Nanobody design against a DUF3108 domain-containing protein

The target is a DUF3108 domain-containing protein from Gemmatimonadetes, possibly a single domain of it. The site is a surface of strands with a few neighboring loop residues.

Target sequence: MRLLGALLLSPLLAGLPAPPPLSAQELDAGHLYLREAGRRVGTERFRVWRTGSTVNAAASVEMVQRTAWLVRLQMDPDLLPVKYEIREGVSAIVSGERFPDRVRFHFATPEGERWKHYPVQDAAAILERGVAHHYLVLVRALRAAPDGRLRAILPLDNRTVTVRLAARTEESVSLGEESVDATRYDVEMEGARHRVWLDADDRLLRVLDAEGREALRAPAGS

Starting binder, a 126-residue nanobody: EVQLVESGGGLVQPGGSLRLSCAASGRTFSLDVMAWFRQAPGQEREFVAGIILAIGFTLYADSVRGRFTNSRDNSKNTLYLQMNSLRAEDTAVYYCAAGTLRFGSGTLRAENYDYWGQGTLVTVSS

Co-folded model of the target and the binder:
Amino acid sequence: MRLLGALLLSPLLAGLPAPPPLSAQELDAGHLYLREAGRRVGTERFRVWRTGSTVNAAASVEMVQRTAWLVRLQMDPDLLPVKYEIREGVSAIVSGERFPDRVRFHFATPEGERWKHYPVQDAAAILERGVAHHYLVLVRALRAAPDGRLRAILPLDNRTVTVRLAARTEESVSLGEESVDATRYDVEMEGARHRVWLDADDRLLRVLDAEGREALRAPAGS
Amino acid sequence: EVQLVESGGGLVQPGGSLRLSCAASGRTFSLDVMAWFRQAPGQEREFVAGIILAIGFTLYADSVRGRFTNSRDNSKNTLYLQMNSLRAEDTAVYYCAAGTLRFGSGTLRAENYDYWGQGTLVTVSS
Repeated sequence: MRLLGALLLSPLLAGLPAPPPLSAQELDAGHLYLREAGRRVGTERFRVWRTGSTVNAAASVEMVQRTAWLVRLQMDPDLLPVKYEIREGVSAIVSGERFPDRVRFHFATPEGERWKHYPVQDAAAILERGVAHHYLVLVRALRAAPDGRLRAILPLDNRTVTVRLAARTEESVSLGEESVDATRYDVEMEGARHRVWLDADDRLLRVLDAEGREALRAPAGS
Repeated sequence: EVQLVESGGGLVQPGGSLRLSCAASGRTFSLDVMAWFRQAPGQEREFVAGIILAIGFTLYADSVRGRFTNSRDNSKNTLYLQMNSLRAEDTAVYYCAAGTLRFGSGTLRAENYDYWGQGTLVTVSS
């Protein structure tokens, strides 16, 4: 047995240098300007990262007329949702958890608590309309799906939908004065198309949903 | 291993201000959250404020929202708690804590934090 192999990933005994820290692989992080009808209505700051076999997403969603949300999604290596949460301040207003046969959601209102369950065959993704980084995860999951289709839960909309990758197009996205090469993915759900632009490193540049809500990546340093 | 060192506590009159610091060292890349807890005599530790390190978003207990502000310096190694409009009920030992991010009420529960400082006393009295 090799006793000194940090390169061999063996843990070291007490009195030696501590083991290397657990690495996180950043998949994307950024700031998005949120717009409706041509007006800035908020921002989303997000990060998606992998630690071991877990993929994590966290974001603050700050809209001009709403208390800021902390939105969190934990996934397995295949991007299947495991845990989900929306918080307003310290209050978890939506919580989700995967079990072997179902995903259970808990909704907290001022009047009390309510639960909703979905069978796991409906739970290949989670999407909230107006939470742009969910579309990044959705596109990655759709590209990995054998038929380009999956079932997604829309927790705040209290329903499930079939989502399909309908088209893929290479084009440029304007980010301020810069033009960035992108792949546009057309995602179809409920008879309408939502567009998601990723760069060559699969970083989220833009989302334009079927209702005209837009998220656009802010320049670095914003 | 992560080490946390608090400073900045002291005696202050009601309505006054203090700024607490928590310097973190060691393997801080493994951390998801840093938080402030406080403990008054005869009470359990209670959550005061926390920051989600991945996105810099701060959670506040209702009792301190609007009066206390978390921030961190550019190095990401030091967390600050600016405490304004202090009241007698804010008297407590304030602890810095760090760990992994839990879902649900776990972020607010002291038992779910792996690393703790030794605390700094804040006394608010006339």

Numbering is sequential along each chain and follows no antibody scheme. The nanobody's CDR2 loop lies over target Ala58, Ser60 and Leu70, while CDR3 covers target Arg72 and the stretch from Lys83 to Val90. All structures and binding effects here are computed predictions, not experimental findings.

1. F103L changes a CDR3 phenylalanine that rests against target Arg72, Gln74, Lys83, Tyr84 and Glu85. Relative to the starting design, the variant greatly reduces predicted binding. No reliable bound arrangement emerges. Leucine is also hydrophobic, but probably cannot replace a broad, flat ring lying across these long side chains.

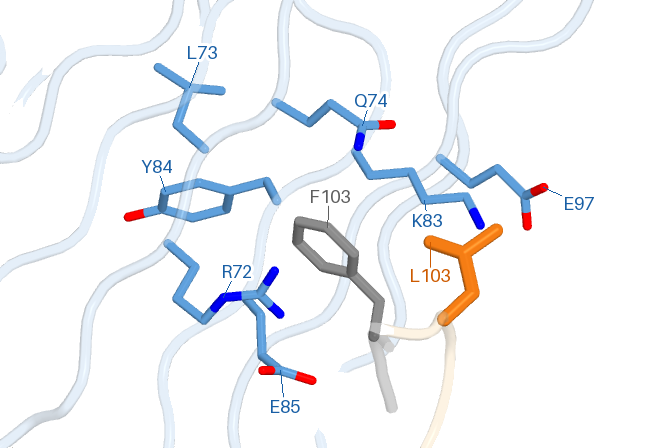
F103L overlaid on the earlier pose near target Arg72, Gln74 and Glu85, with the old side chain gray, the new one orange and target residues blue. Here and below, any dashes link polar atoms that lie close in one sampled model; the text counts only contacts that most of the models share.

2. F57H replaces a CDR2 ring that touches target Ser60, Ala68 and Leu70. Predicted outcome: it stabilizes the complex, and the change is kept. His57 retains those contacts, adds target Trp69 and hydrogen-bonds to Ser60. Nearby, binder Ile55 picks up target Arg45, while binder Ala54 loses target Trp49. Histidine likely suits this spot because it offers both a flat ring and a partner for the serine hydroxyl.

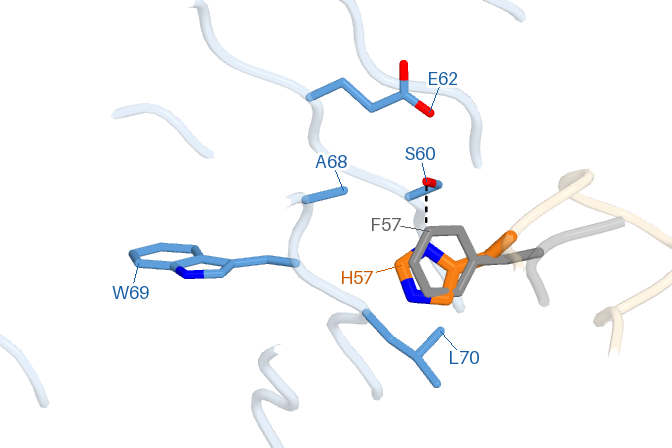
F57H beside target Ser60, Ala68, Trp69 and Leu70.

3. L101Y and F103I alter CDR3 together, where Leu101 leans on target Arg72 and Phe103 covers the patch around Gln74 and Glu85. Computed against the best design so far, the outcome is strongly negative for binding. The binder cannot be placed with confidence. Losing the ring at 103 is a plausible cause, but this round does not separate the two changes.

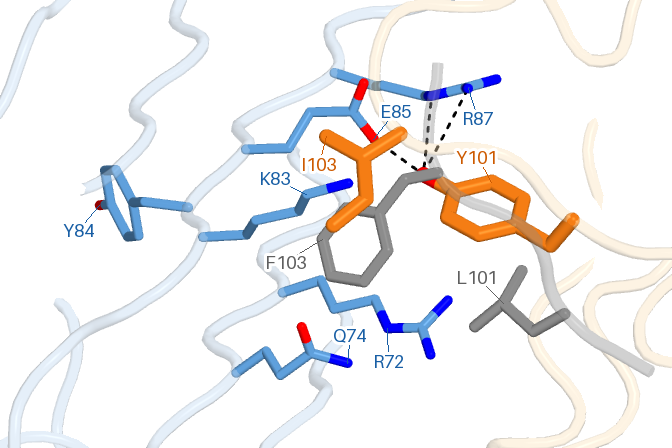
L101Y and F103I with target Arg72, Gln74, Lys83 and Glu85.

4. I55D puts an acid in CDR2, where Ile55 sits against target Arg45, Phe46, Ala58, Ala59 and Ser60 and makes a backbone hydrogen bond to Arg45. The variant is predicted to bind far more loosely than the best design so far. There is no dependable model of its contacts. Despite the nearby arginine, burying a charge against the alanines probably costs both hydration and hydrophobic packing.

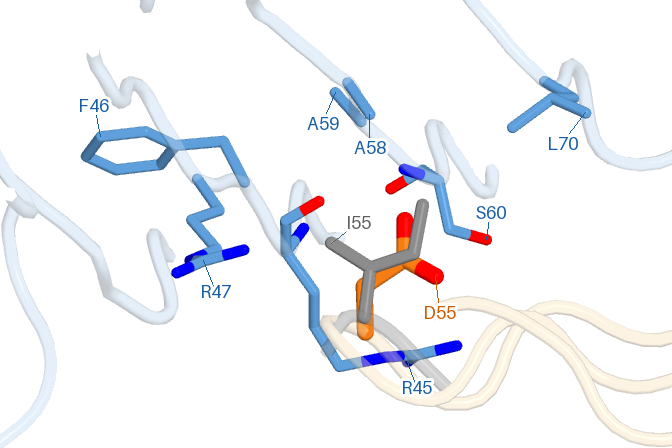
I55D overlaid on the earlier pose, with target Arg45, Phe46, Ala58 and Ser60.

5. F103V puts a small, branched side chain in place of the ring lying on target Arg72, Gln74 and Lys83 through Glu85. What this does to modelled binding, relative to the best design so far, is reduce it sharply. The binder's position becomes uncertain. As with leucine, the likely problem is too little surface to span the patch.

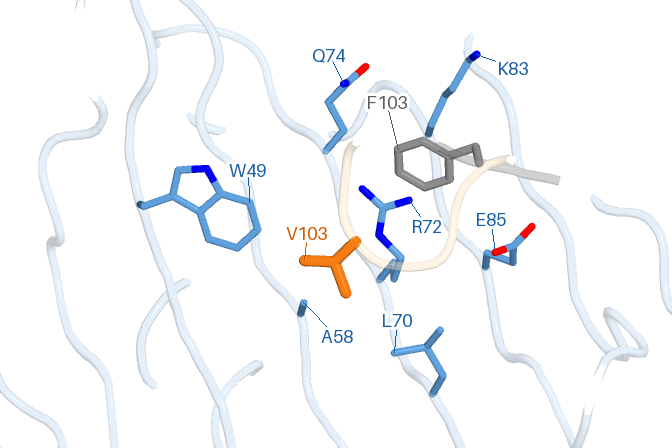
F103V overlaid on the earlier pose, with target Arg72, Gln74, Lys83 and Glu85.

6. L108V shortens a CDR3 residue in contact with target Val90. Computed outcome: it greatly destabilizes the complex compared with the best design so far. Val108 still touches Val90, and binder framework residue Phe47 gains contact with Val90 too, so the contacts do not explain the loss. Valine's branching next to the backbone may disturb the loop.

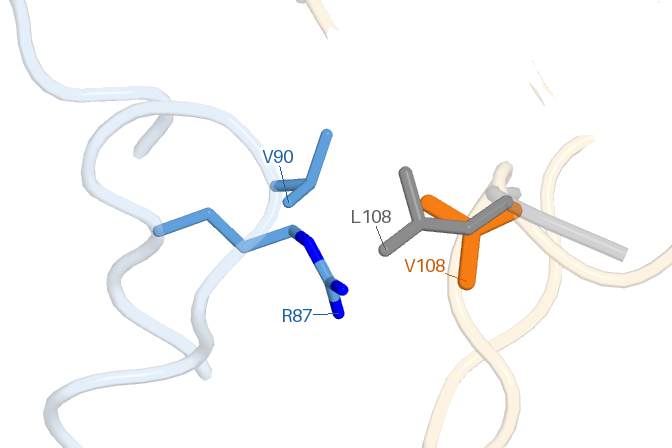
L108V beside target Arg87 and Val90.

7. S105D adds a negative charge to CDR3, where Ser105 only grazes target Arg87. Computed against the best design so far, the outcome is positive for binding, and the change joins F57H. Asp105 forms a salt bridge with Arg87. The gain likely comes from turning a marginal contact into a complementary charge pair.

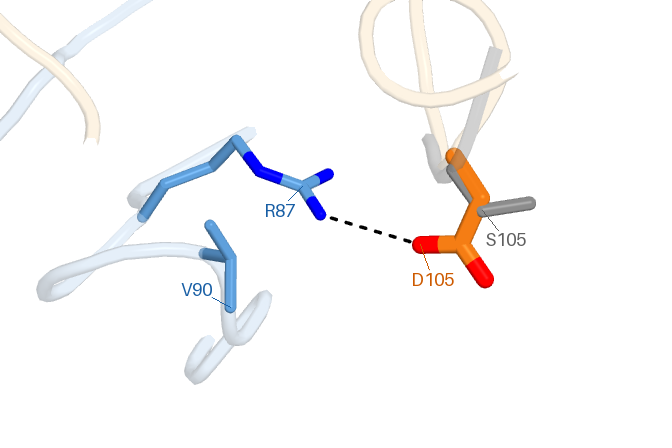
S105D beside target Arg87 and Val90.

8. F103Y adds a hydroxyl to the CDR3 ring, which now contacts target Arg72, Gln74, Lys83 and Glu85. The binder is expected to be much looser than the best design so far. Tyr103 stays against Arg72, Lys83 and Glu85 and hydrogen-bonds to the Gln74 backbone. However, the Asp105 salt bridge disappears, as does the contact between binder Ala54 and target Arg47. Accommodating the hydroxyl may shift the binder, costing more than the new bond returns.

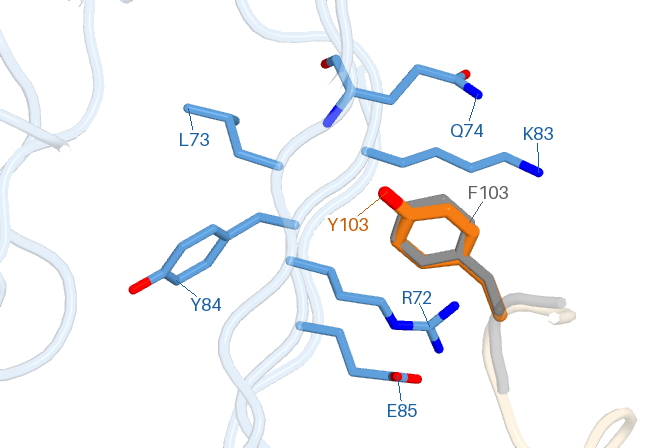
F103Y with target Arg72, Gln74, Lys83 and Glu85.

9. F103I, this time alone, removes the same ring from target Arg72, Gln74, Lys83 and Glu85. Its predicted effect, relative to the best design so far, is a large reduction in binding. Ile103 nevertheless keeps those neighbors and adds target Leu73. Binder Asp32 gains a salt bridge to target Arg47, binder Ile55 a backbone hydrogen bond to target Arg45, and binder Leu101 a contact with target Trp49. These gains do not account for the result, which fits the poor showing of other aliphatic residues at 103.

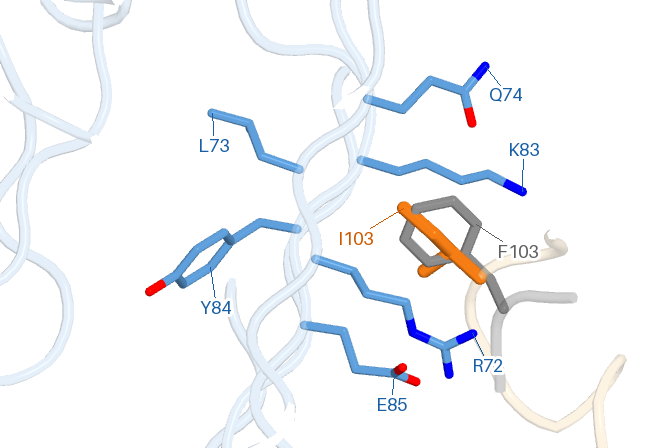
F103I with target Arg72, Leu73, Gln74 and Glu85.

10. L101I and F103P change two CDR3 residues that share target Arg72, with Phe103 also reaching Gln74, Lys83 and Glu85. Modelled outcome: the complex is far less stable than with the best design so far. No trustworthy pose results. Proline removes the aromatic ring and restricts the backbone, which may upset the hydrogen bonds made by neighboring binder Arg102 and Gly104, though neither change is tested alone.

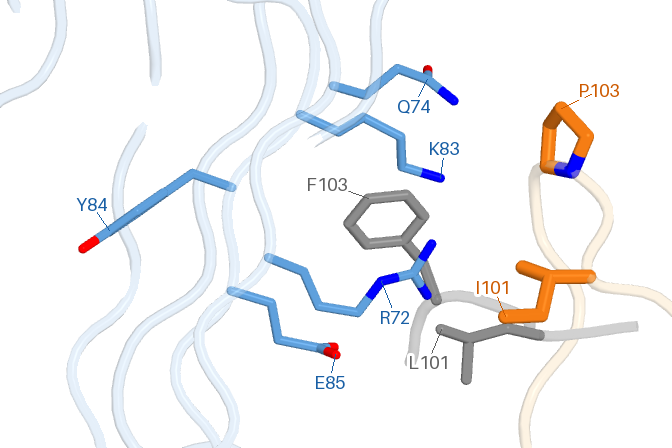
L101I and F103P overlaid on the earlier pose, with target Arg72, Gln74 and Glu85.

11. R27L and L101I replace a CDR1 arginine that brushes target Pro21 and the CDR3 leucine on target Arg72. Computed against the best design so far, the outcome is about flat for binding, and neither change is kept. Leu27 has no persistent target contact, while Ile101 still meets Arg72. Both changes appear tolerated, which points to proline as the likelier problem in round 10.

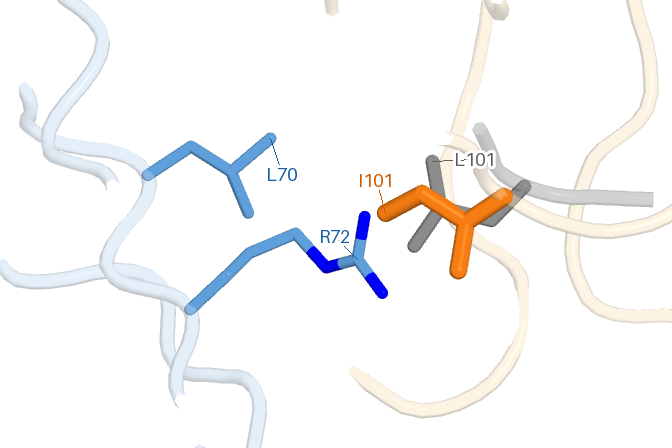
L101I beside target Leu70 and Arg72.

12. F103W and T107F enlarge two CDR3 residues: Phe103, on target Arg72, Gln74, Lys83 and Glu85, and Thr107, which has no lasting target contact. The binder is predicted to be tighter than the best design so far, and both changes carry forward. Trp103 keeps the old contacts and adds target Leu73 and Tyr84, while Phe107 reaches target Arg87 and Val90. Binder Leu101 also gains a backbone hydrogen bond to Arg72. Wider aromatic coverage probably helps, but the credit cannot be assigned to either change alone.

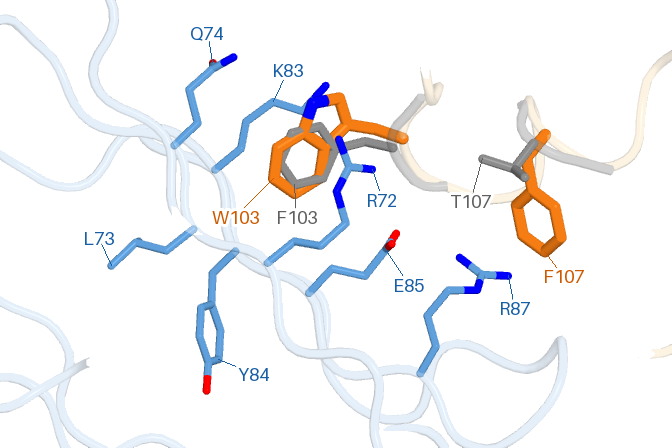
F103W and T107F with target Arg72, Leu73, Tyr84 and Arg87.

13. I52T and F107M replace the CDR2 isoleucine on target Leu70 and the CDR3 ring on target Arg87 and Val90. Relative to the best design so far, the pair greatly reduces computed binding. Thr52 scarcely reaches Leu70, and Met107 keeps Arg87 but loses Val90. Binder Ala54 and Ile55 lose their packing with target Arg47 and Arg45, respectively, and the Asp105 salt bridge breaks. Thinner hydrophobic contact in either loop, or both, may loosen the wider interface.

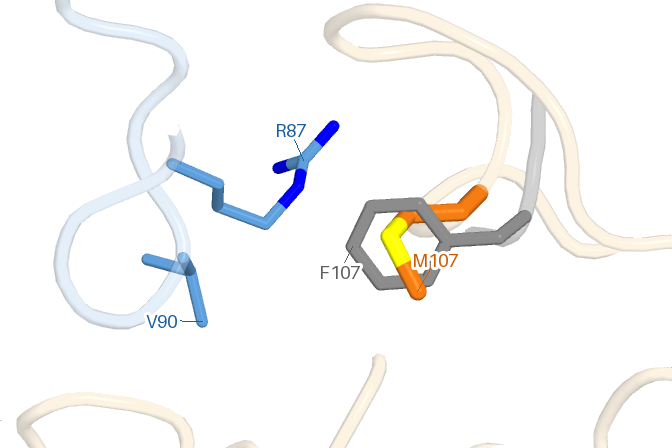
F107M beside target Arg87 and Val90.

14. H57L removes the CDR2 histidine that hydrogen-bonds to target Ser60 and touches Ala68, Trp69 and Leu70. Predicted outcome: it destabilizes the complex relative to the best design so far. Leu57 still meets Ser60 and Leu70 but loses the hydrogen bond, Ala68 and Trp69. Binder Leu59 gains target Gly89, while binder Ile55 no longer rests on target Arg45. Together with round 2, this suggests that a polar ring fits here better than a purely hydrophobic side chain.

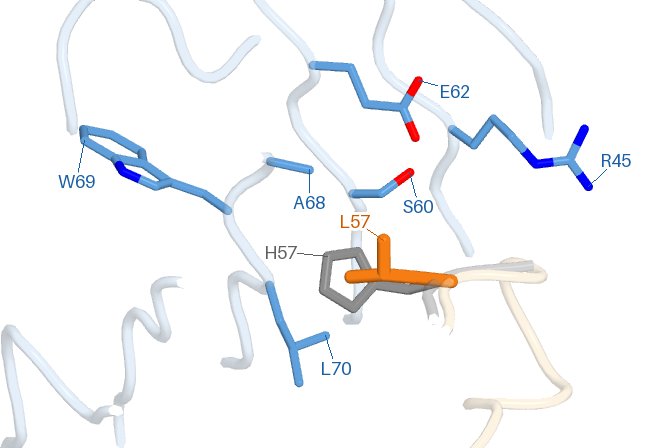
H57L with target Ser60, Ala68, Trp69 and Leu70.

15. W103R and D105S replace the CDR3 tryptophan spanning target Arg72 through Gln74 and Lys83 through Glu85, and the aspartate paired with target Arg87. Computed against the best design so far, the outcome is strongly negative for binding. No convincing complex emerges. Serine cannot make the salt bridge, and arginine may be repelled by Arg72 and Lys83 despite nearby Glu85. The share of each change is unresolved.

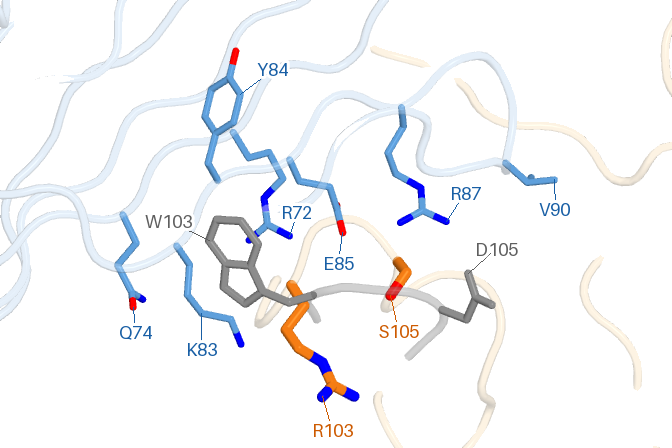
W103R and D105S overlaid on the earlier pose, with target Arg72, Lys83, Glu85 and Arg87.

The best design overall comes from round 12. It carries F57H, F103W, S105D and T107F, has a confidently modelled interface, and is predicted to bind far better than the start.

Final sequence: EVQLVESGGGLVQPGGSLRLSCAASGRTFSLDVMAWFRQAPGQEREFVAGIILAIGHTLYADSVRGRFTNSRDNSKNTLYLQMNSLRAEDTAVYYCAAGTLRWGDGFLRAENYDYWGQGTLVTVSS

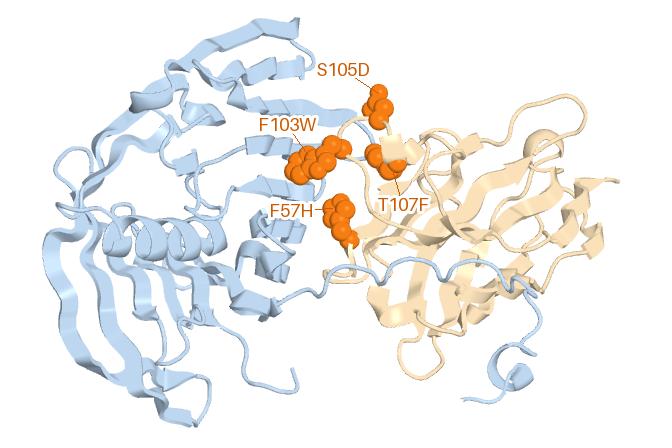
The final complex, with the target pale blue, the binder pale orange and the side chains that differ from the start as orange spheres.

In CDR3, the predictions favor a broad aromatic side chain at binder position 103, lying across the target strands that bear Arg72 and Glu85. Phenylalanine serves, and tryptophan does better when accompanied by Phe107 against target Arg87 and Val90. They also favor aspartate at 105 to pair with Arg87, and leucine over valine at 108. The backbone of binder residues 101, 102 and 104 hydrogen-bonds to these strands, so the loop's shape is probably worth preserving.

In CDR2, the predictions favor a hydrophobic isoleucine at 55 over the target's alanines and a histidine at 57 that can hydrogen-bond to target Ser60. Isoleucine at 52, against target Leu70, also looks worth keeping, though that evidence comes from a paired change. Binder positions 27 and 101 appear to tolerate leucine and isoleucine, respectively. The predictions argue against an acid at 55, leucine at 57, and aliphatic residues or tyrosine at 103. Proline and arginine at 103, each seen only alongside another change, also look best avoided.